Fitting an antibody to an acyl carrier protein

The surface this antibody covers is a helix and its flanking loops, where valine, isoleucine and leucine side chains lie among acidic ones. It belongs to the target, an acyl carrier protein from Cytophagales. All the structures and binding outcomes here come from computation, and none has been measured.

The target sequence is: MYVSTTTSPAHSRPSIEQQVFRIISKRKAIRASRVRKTASLARDLRFDTVDVVDIILELERNFSIVIPDEVPLYTVGDFVRYVRDHAAAA

The starting antibody Fv is: VH: QVQLVQSGAEVKKPGSSVKVSCKASGGTFGYSVINWVRQAPGQGLEWMGGILPAFSLTNYAQKFQGRVTITADKSTSTAYMELSSLRSEDTAVYYCARIPVGIGGPGHALDVWGQGTTVTVSS VL: QSVLTQPPSASGTPGQRVTISCSGSSSLIGRGGVNWYQQLPGTAPKLLIYDNNKRPSGVPDRFSGSKSGTSASLAISGLQSEDEADYYCAAIDSRNNERVFGGGIKLTVL

Predicted structure:
């Protein structure tokens, strides 16, 4: 587990930020500590074109959103912000 | 309507290089993966590599590593594929094709293809 | 490189149902969905089926796709003469993120 939590059903659910971090960190067994909002997927996390497409598809599925192809998503924070702004309607 | 229009046919000598262009219109260029796929005469389709221009990310088929360079110019919505050290076996039609990133689209499918560019390598 | 295997050819008569197969390793068929492309003589390939069984707008519903285990299939019902073409399956090899095409199958309509 890249994010260690001590939870019970009565305490918490992962935040949108934590869920996005989990989806991103699943790629290439990246340490959770490297998945920070300022991290660039390409430069800092070294993802390729397939990884980026897979992350976008998983986010769309998990949050029931559509990510338009013109939205500039470079950093982990960009993804968190987009999902937070668009998944809240659900 | 998204369209990909490629540069014209080329005749090259062995040992030289070729650079094929692929101009996109009618859609977003930066957030599409522009892929290059070739087809030798009477043969099947062969993926060479691709670029995601918004991230300046590339990936290449291992077979072409070291000989192929894929680039993009966002200001002209044009991708390029350059293949060096040409051999007669590189005679093929070269296609560009795109994967749209996001919008609930077809995932990793190549939804729009260019018309193809014939490259002939002969002495 | 991992291989997607297709028979080299198939044939059918107008009105019949034809099934075209594609098989490969679990790193190819088990992840990322199988896509199918139609290539009419002298033309660029065209997306026919994506994500195993989904049709893009404009593709007739007589084309359908399926996947089971490490095998994928394209079915064409109500075969027509204009269906005479080469058909390619494609997938991403999850081990190296390379895009792989099957060898192609030539469909002849008799």
């Amino acid at each position: 587990m890249y994010v260690s939590t001590t939870t019970s059903p009565a305490h918490s659910r992962p935040s949108i930020e934590q869920q996005v971090f989990r989806i991103i960190s699943k790629r290439k067994a990246i340490r959770a500590s490297r998945v920070r909002k300022t991290a660039s997927l390409a430069r800092d996390l070294r993802f390729d074109t397939v990884d980026v497409v897979d992350i976008i598809l998983e986010l769309e599925r998990n949050f029931s959103i559509v990510i338009p192809d013109e939205v500039p998503l470079y950093t982990v924070g960009d993804f968190v912000r987009y999902v937070r702004d668009h998944a809240a309607a659900a | 309507q998204v369209q990909l229009v490629q540069s014209g046919a080329e005749v090259k000598k062995p040992g030289s290089s070729v650079k094929v262009s692929c101009k996109a219109s009618g859609g977003t260029f930066g957030y599409s993966v522009i892929n290059w796929v070739r087809q030798a005469p009477g043969q099947g389709l062969e993926w060479m590599g691709g670029i995601l221009p918004a991230f300046s990310l590339t990936n290449y088929a291992q077979k072409f590593q070291g000989r192929v360079t894929i680039t993009a110019d966002k200001s002209t919505s044009t991708a390029y594929m350059e293949l060096s050290s040409l051999r007669s076996e590189d005679t093929a039609v070269y296609y560009c094709a795109r994967i749209p990133v996001g919008i609930g689209g077809p995932g990793h499918a190549l939804d729009v293809w260019g018309q193809g560019t014939t490259v002939t390598v002969s002495s | 490189q991992s291989v997607l295997t297709q028979p080299p050819s198939a044939s059918g008569t107008p009105g019949q149902r034809v099934t075209i197969s594609c098989s490969g390793s679990s790193s190819l068929i088990g992840r990322g969905g199988v896509n199918w492309y139609q290539q009419l003589p002298g033309t660029a390939p065209k997306l026919l089926i994506y994500d195993n069984n989904k049709r893009p707008s404009g593709v007739p519903d007589r084309f359908s796709g399926s996947k089971s285990g490490t095998s994928a299939s394209l079915a064409i019902s109500g075969l027509q003469s204009e269906d005479e073409a080469d058909y390619y399956c494609a997938a991403i090899d999850s081990r190296n993120n390379e895009r792989v095409f099957g060898g192609g199958i030539k469909l002849t309509v008799l």

Numbering runs sequentially along each chain, and antibody residues are marked heavy or light. Each round edits the working design, the best one so far.

Heavy Thr58Ser would impair predicted recognition of the target. True? Not true; recognition stays steady. This CDR-H2 residue only grazes target Thr49, with or without its methyl group, so little seems to depend on the difference. The working design keeps threonine.

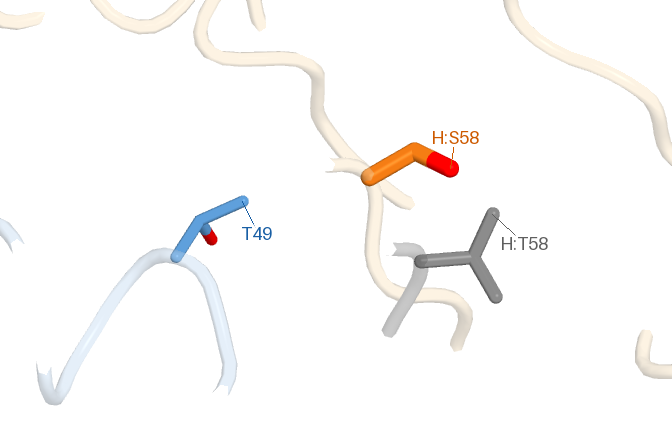
Heavy Thr58Ser beside target Thr49, with the old side chain gray, the new one orange and the target blue. Here and below, any dashes link polar atoms that lie close in one sampled model; some don't hold up in repeat predictions, and the text doesn't count them.

Is the heavy Tyr31Arg variant predicted to bind more tightly than the working design? Yes, more tightly. In CDR-H1, tyrosine lies against the target loop from Asp69 to Pro72 and hydrogen bonds to target Tyr74. Arginine instead forms a salt bridge with target Glu60, bonds to the backbone of target Ile67 and rests along the loop from there to Asp69. A long, positive hydrogen bond donor plausibly suits this acidic patch. The edit is carried forward.

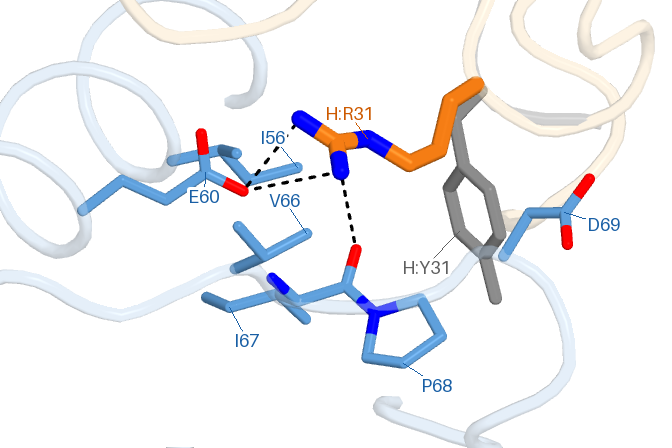
Heavy Tyr31Arg near target Glu60, Ile67 and Asp69, with the old binder laid onto the new pose.

Does heavy Leu57Ile + heavy Ile103Gly make this a weaker binder in the model? No, a stronger one. In CDR-H2, heavy Ile57 still meets target Ala42 and Thr49 but trades target Val52 for Asp48. In CDR-H3, heavy Gly103 gives up side-chain packing, keeps its backbone bond to target Glu60 and pairs with the backbone of target Ile67. Heavy Thr28, Arg31 and Gly104 also gain hydrogen bonds. Glycine may help the loop settle, though neither edit is tested alone. Both are kept.

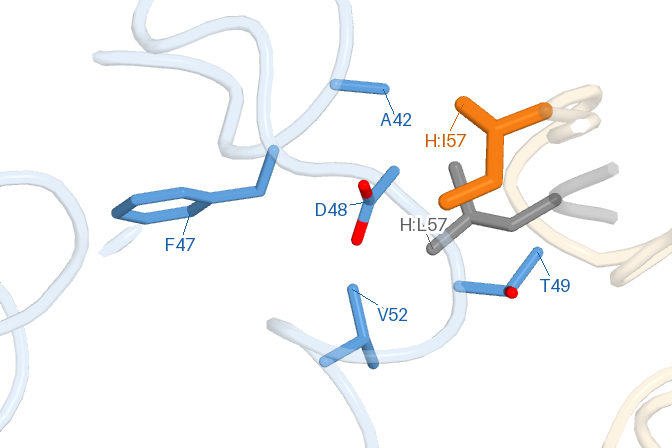
Heavy Leu57Ile among target Ala42, Asp48, Thr49 and Val52.

Will heavy Thr28Ser + heavy His108Tyr let the modelled binder engage the target more strongly? No, far less strongly. In CDR-H1, heavy Ser28 loses threonine's hydrogen bond to target Asp69. In CDR-H3, heavy Tyr108 still bonds to target Asp54, but its packing shifts from target Val50 toward Leu57. The bond from heavy Gly104 to target Glu60 disappears, as does a salt bridge from light Asp51 to target Arg61. The larger ring may displace the loop. Both edits are dropped.

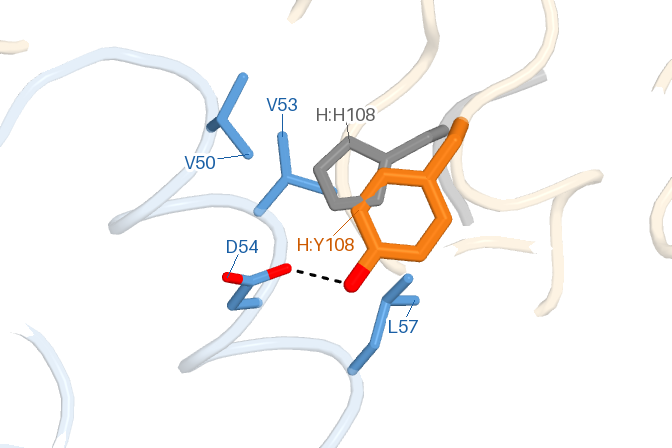
Heavy His108Tyr against target Val50, Val53, Asp54 and Leu57.

May I ask whether heavy Ile57His + heavy Gly107Val reduces the binder's predicted hold? Yes, the hold is greatly reduced. Histidine lacks isoleucine's contact with target Thr49, and heavy Asn59 also lets go of that residue. In CDR-H3, valine presses on target Leu57, which glycine only brushes, while heavy Gly104 loses its bond to target Glu60. Either edit could be disturbing its neighbors, and neither is kept.

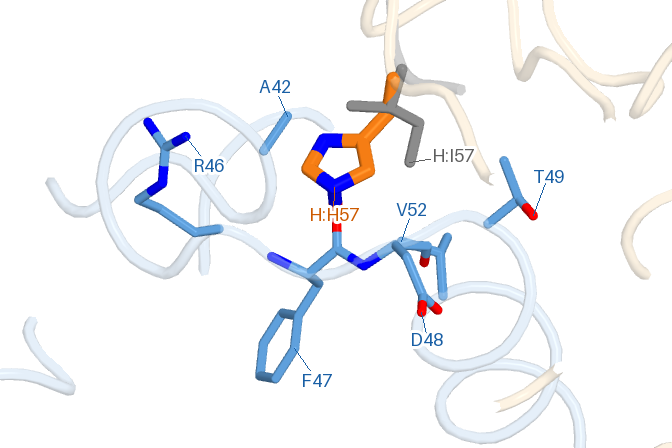
Heavy Ile57His near target Ala42, Asp48 and Thr49.

Heavy Val101Leu + heavy His108Tyr would impair computed recognition. True? True, and severely. In CDR-H3, leucine touches target Val53 and Ile56 just as valine does. Tyrosine again leaves target Val50 for Leu57, and heavy Gly104 again loses target Glu60; heavy Arg31 and Asn59 lose hydrogen bonds too. The repeated pattern casts suspicion on tyrosine without clearing leucine. The working design stands.

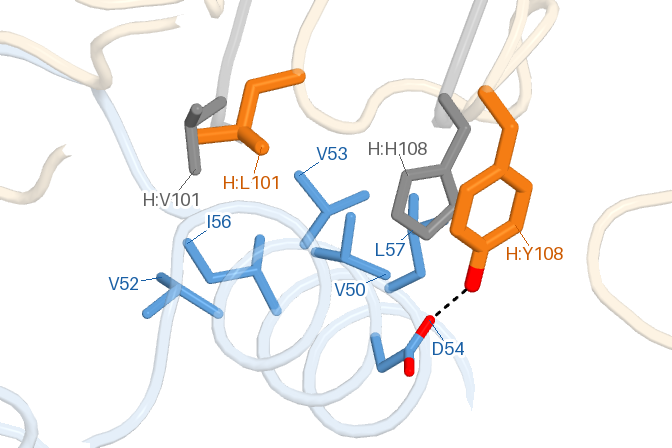
Heavy Val101Leu + heavy His108Tyr along target Val50, Val53, Asp54, Ile56 and Leu57.

Is the heavy Thr58Tyr + light Asn97Tyr variant expected to bind more tightly than the working design? No, less tightly. Heavy Tyr58 remains at the fringe. In CDR-L3, light Asn97 hydrogen bonds to target Asp48 and Asp51, whereas tyrosine keeps only the Asp51 bond and spreads out to target Lys28. Covering more of this charged patch may not repay the lost bond, although the heavy edit could contribute. Both are set aside.

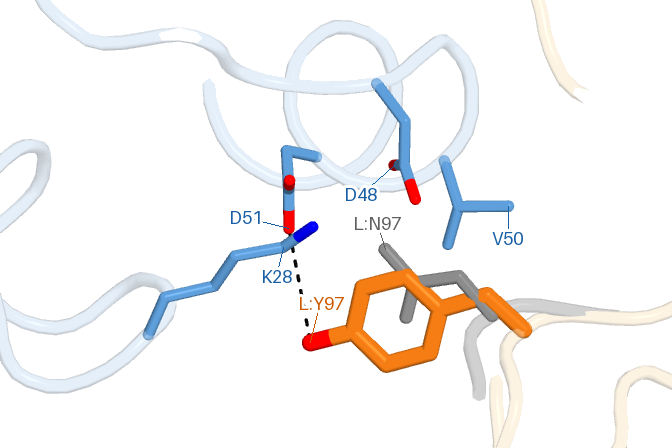
Light Asn97Tyr with target Lys28, Asp48, Val50 and Asp51.

Does heavy Ile57Trp make this a weaker binder in the prediction? Yes, weaker. Tryptophan reaches target Leu41, Phe47 and Val52 but abandons target Asp48 and Thr49, and heavy Phe55 loses its own contact with target Val52. The big ring seems to compete with a neighbor for the same hydrophobic surface. Isoleucine stays.

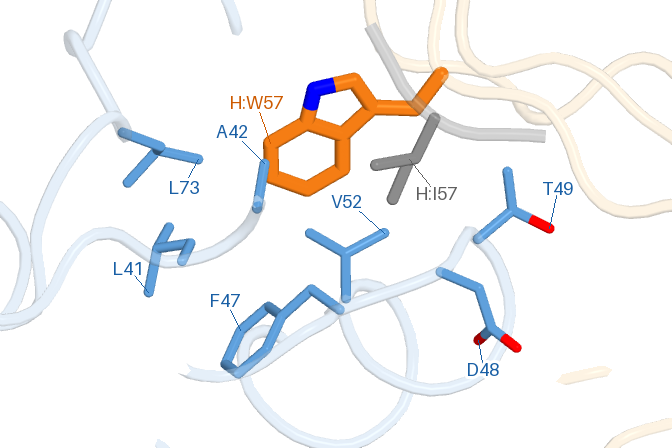
Heavy Ile57Trp among target Leu41, Ala42, Phe47 and Val52.

Will heavy Thr28Ser alone let the modelled binder engage more strongly? No, about as strongly. Like threonine, serine rests against target Asp69, and here it hydrogen bonds to that residue's backbone. Either small hydroxyl side chain appears adequate, which points to heavy His108Tyr as the likely cause when the two fare badly together. The working design retains threonine.

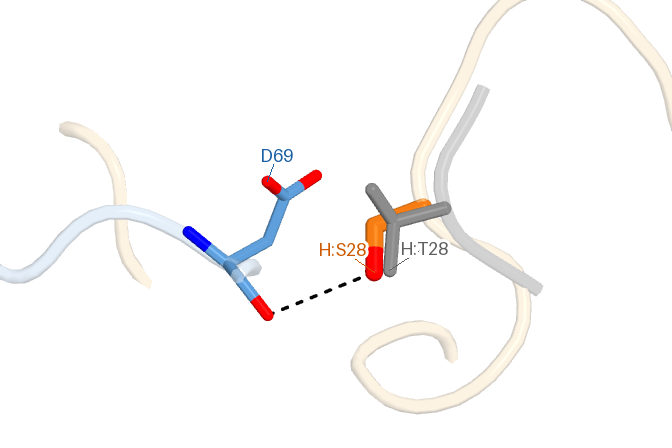
Heavy Thr28Ser beside target Asp69.

If you don't mind the question, does light Ile92Val + light Asn97Ser reduce the predicted hold? No, the hold becomes firmer. Both CDR-L3 positions still touch target Val50, and serine keeps the hydrogen bond to target Asp48 while giving up the one to Asp51. Smaller side chains may fit more comfortably, but the contacts do not explain the gain or show which edit supplies it. Both join the working design.

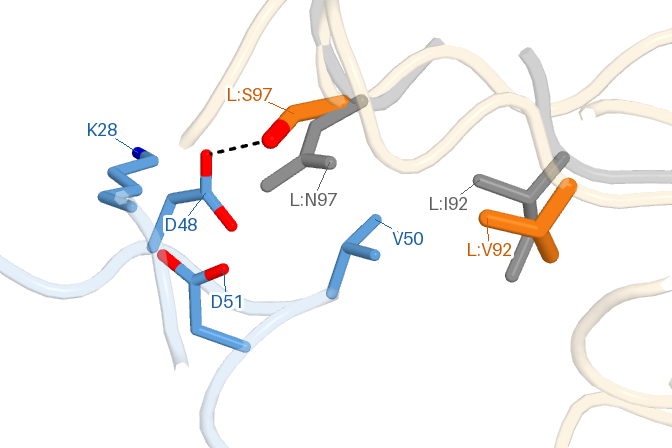
Light Ile92Val + light Asn97Ser near target Asp48, Val50 and Asp51.

Light Arg31Asp would impair predicted recognition. True? Not true; recognition is about the same. This CDR-L1 arginine sits near the like charge of target Arg27. Aspartate removes that pairing but finds no lasting partner, suggesting that the position matters little in this design. The edit is not adopted.

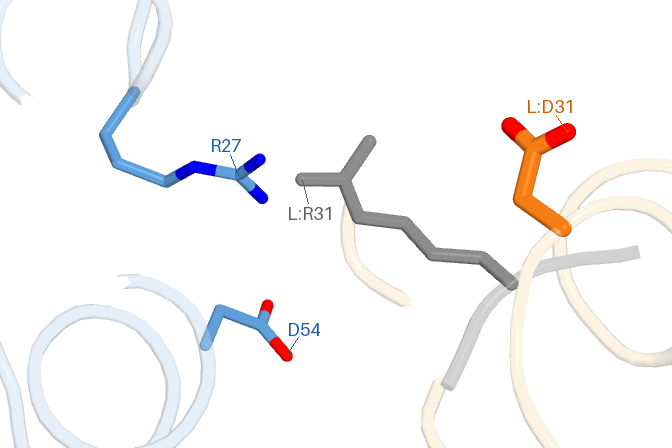
Light Arg31Asp with target Arg27 and Asp54.

Does the heavy Gly105Asn + light Ser97Tyr variant bind more tightly than the working design in the model? No, less tightly. In CDR-H3, glycine skims target Glu60, while asparagine leans on target Leu57. Light Tyr97 again covers more surface and bonds to target Asp51, but lacks serine's bond to target Asp48. That recurring loss suggests the bond is useful, though tyrosine is never tried alone. Neither edit is retained.

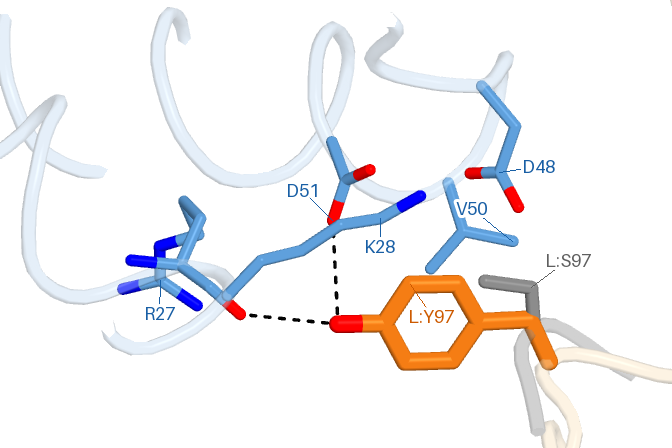
Light Ser97Tyr among target Lys28, Asp48, Val50 and Asp51.

Is heavy Gly102Leu predicted to make this a weaker binder? Yes, much weaker. Glycine lies in CDR-H3, just within reach of target Ile56, Glu60 and Ile67. Leucine makes only glancing contact with target Leu57 and Glu60, and the salt bridge between light Asp51 and target Arg61 is lost. The loop probably needs glycine's small size or backbone freedom, so a hydrophobic side chain is a poor exchange. Glycine remains.

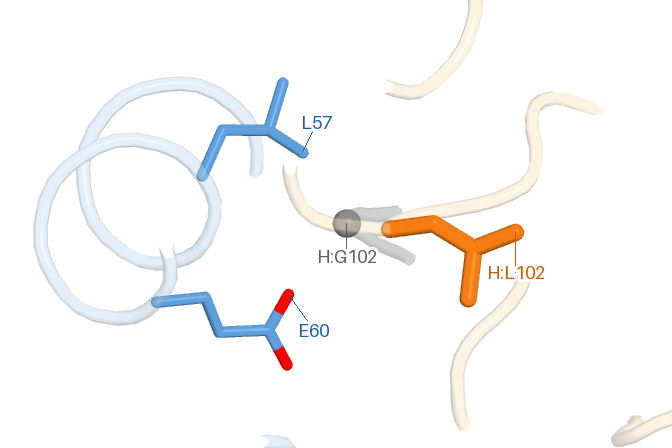
Heavy Gly102Leu near target Leu57 and Glu60, with the old binder laid onto the new pose.

Will heavy Gly50Leu + light Val92Ala let the modelled binder engage more strongly? No, far less strongly. In CDR-H2, leucine presses against target Thr49, which glycine hardly reaches, and heavy Asn59 loses its hydrogen bond and packing there. Light Ala92 meanwhile nearly loses touch with target Val50. Crowding at one site and a gap at the other could both contribute. The pair is discarded.

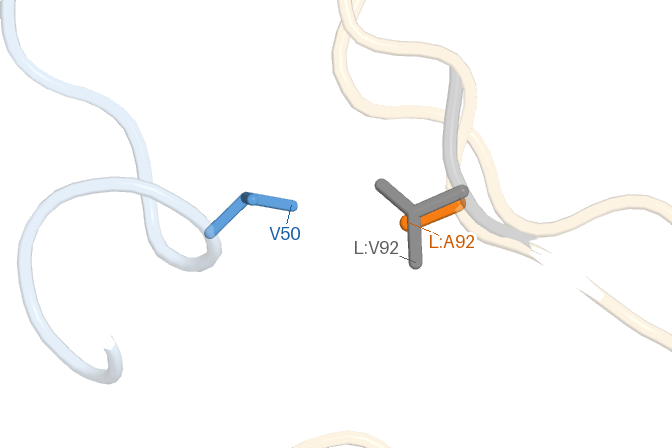
Light Val92Ala beside target Val50, with the old binder laid onto the new pose.

Might I ask whether heavy Arg31Asn + heavy Ile57Leu reduces the computed hold? Yes, the hold is reduced. Arginine now hydrogen bonds to the backbone of target Ile67, Pro68 and Val71, whereas the shorter asparagine bonds only to that of target Asp69. Leucine exchanges target Thr49 for Phe47. Losing arginine's reach is a plausible cause, but the two effects cannot be separated. The working design is unchanged.

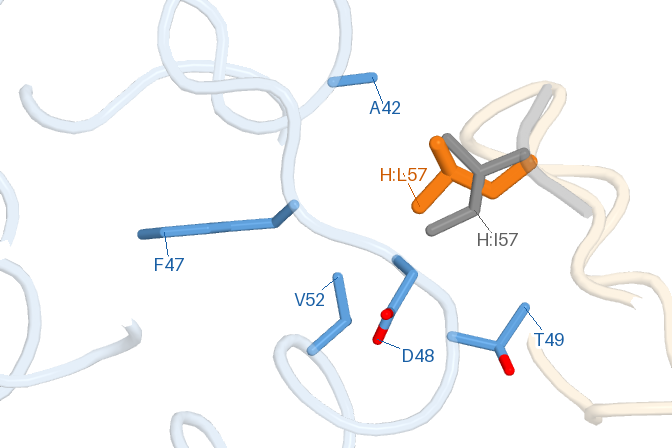
Heavy Ile57Leu among target Ala42, Phe47, Asp48 and Thr49.

The best design overall carries heavy Tyr31Arg + heavy Leu57Ile + heavy Ile103Gly + light Ile92Val + light Asn97Ser. It is predicted to bind far better than the starting antibody, and its interface is modelled with confidence.

Its sequence is: VH: QVQLVQSGAEVKKPGSSVKVSCKASGGTFGRSVINWVRQAPGQGLEWMGGILPAFSITNYAQKFQGRVTITADKSTSTAYMELSSLRSEDTAVYYCARIPVGGGGPGHALDVWGQGTTVTVSS VL: QSVLTQPPSASGTPGQRVTISCSGSSSLIGRGGVNWYQQLPGTAPKLLIYDNNKRPSGVPDRFSGSKSGTSASLAISGLQSEDEADYYCAAVDSRNSERVFGGGIKLTVL

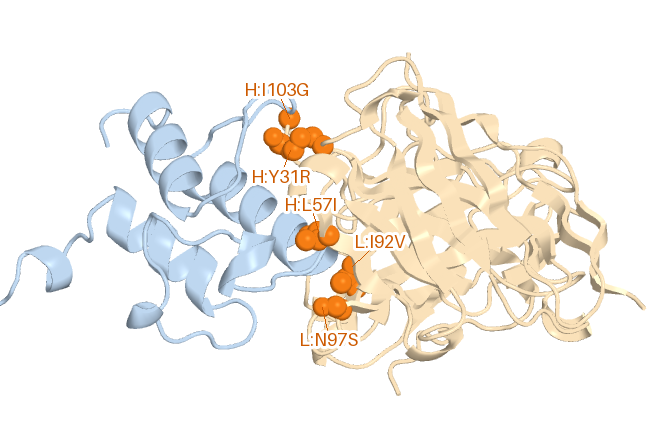
The whole final complex, with the target pale blue, the binder pale orange and the side chains that differ from the start as orange spheres.

So what does this target want from a binder? Around target Glu60 and the loop from Ile67 to Val71, the predictions favor hydrogen bonds involving backbone. That means a long donor, arginine, at heavy 31, threonine or serine at heavy 28, and a glycine-rich CDR-H3 in which heavy Gly103 and Gly104 offer their own backbone to the target.

Along the target helix, the favored design covers Val52, Val53 and Ile56 with hydrophobic heavy Leu52, Phe55, Ile99 and Val101, while heavy His108 bonds to target Asp54 and light Asp51 pairs with target Arg61. Around target Asp48, Thr49 and Val50, the predictions prefer modest side chains: isoleucine at heavy 57 and valine at light 92 for packing, and asparagine at heavy 59 and serine at light 97 for hydrogen bonds.

They mostly disfavor added bulk. The evidence is direct for tryptophan at heavy 57 and leucine at heavy 102, and suggestive for tyrosine at heavy 108 and light 97. Replacing the glycines at heavy 50, 105 or 107, or shrinking light 92 to alanine, is suspect only from paired edits. On this surface, extra contact seems a poor trade when it costs an existing hydrogen bond.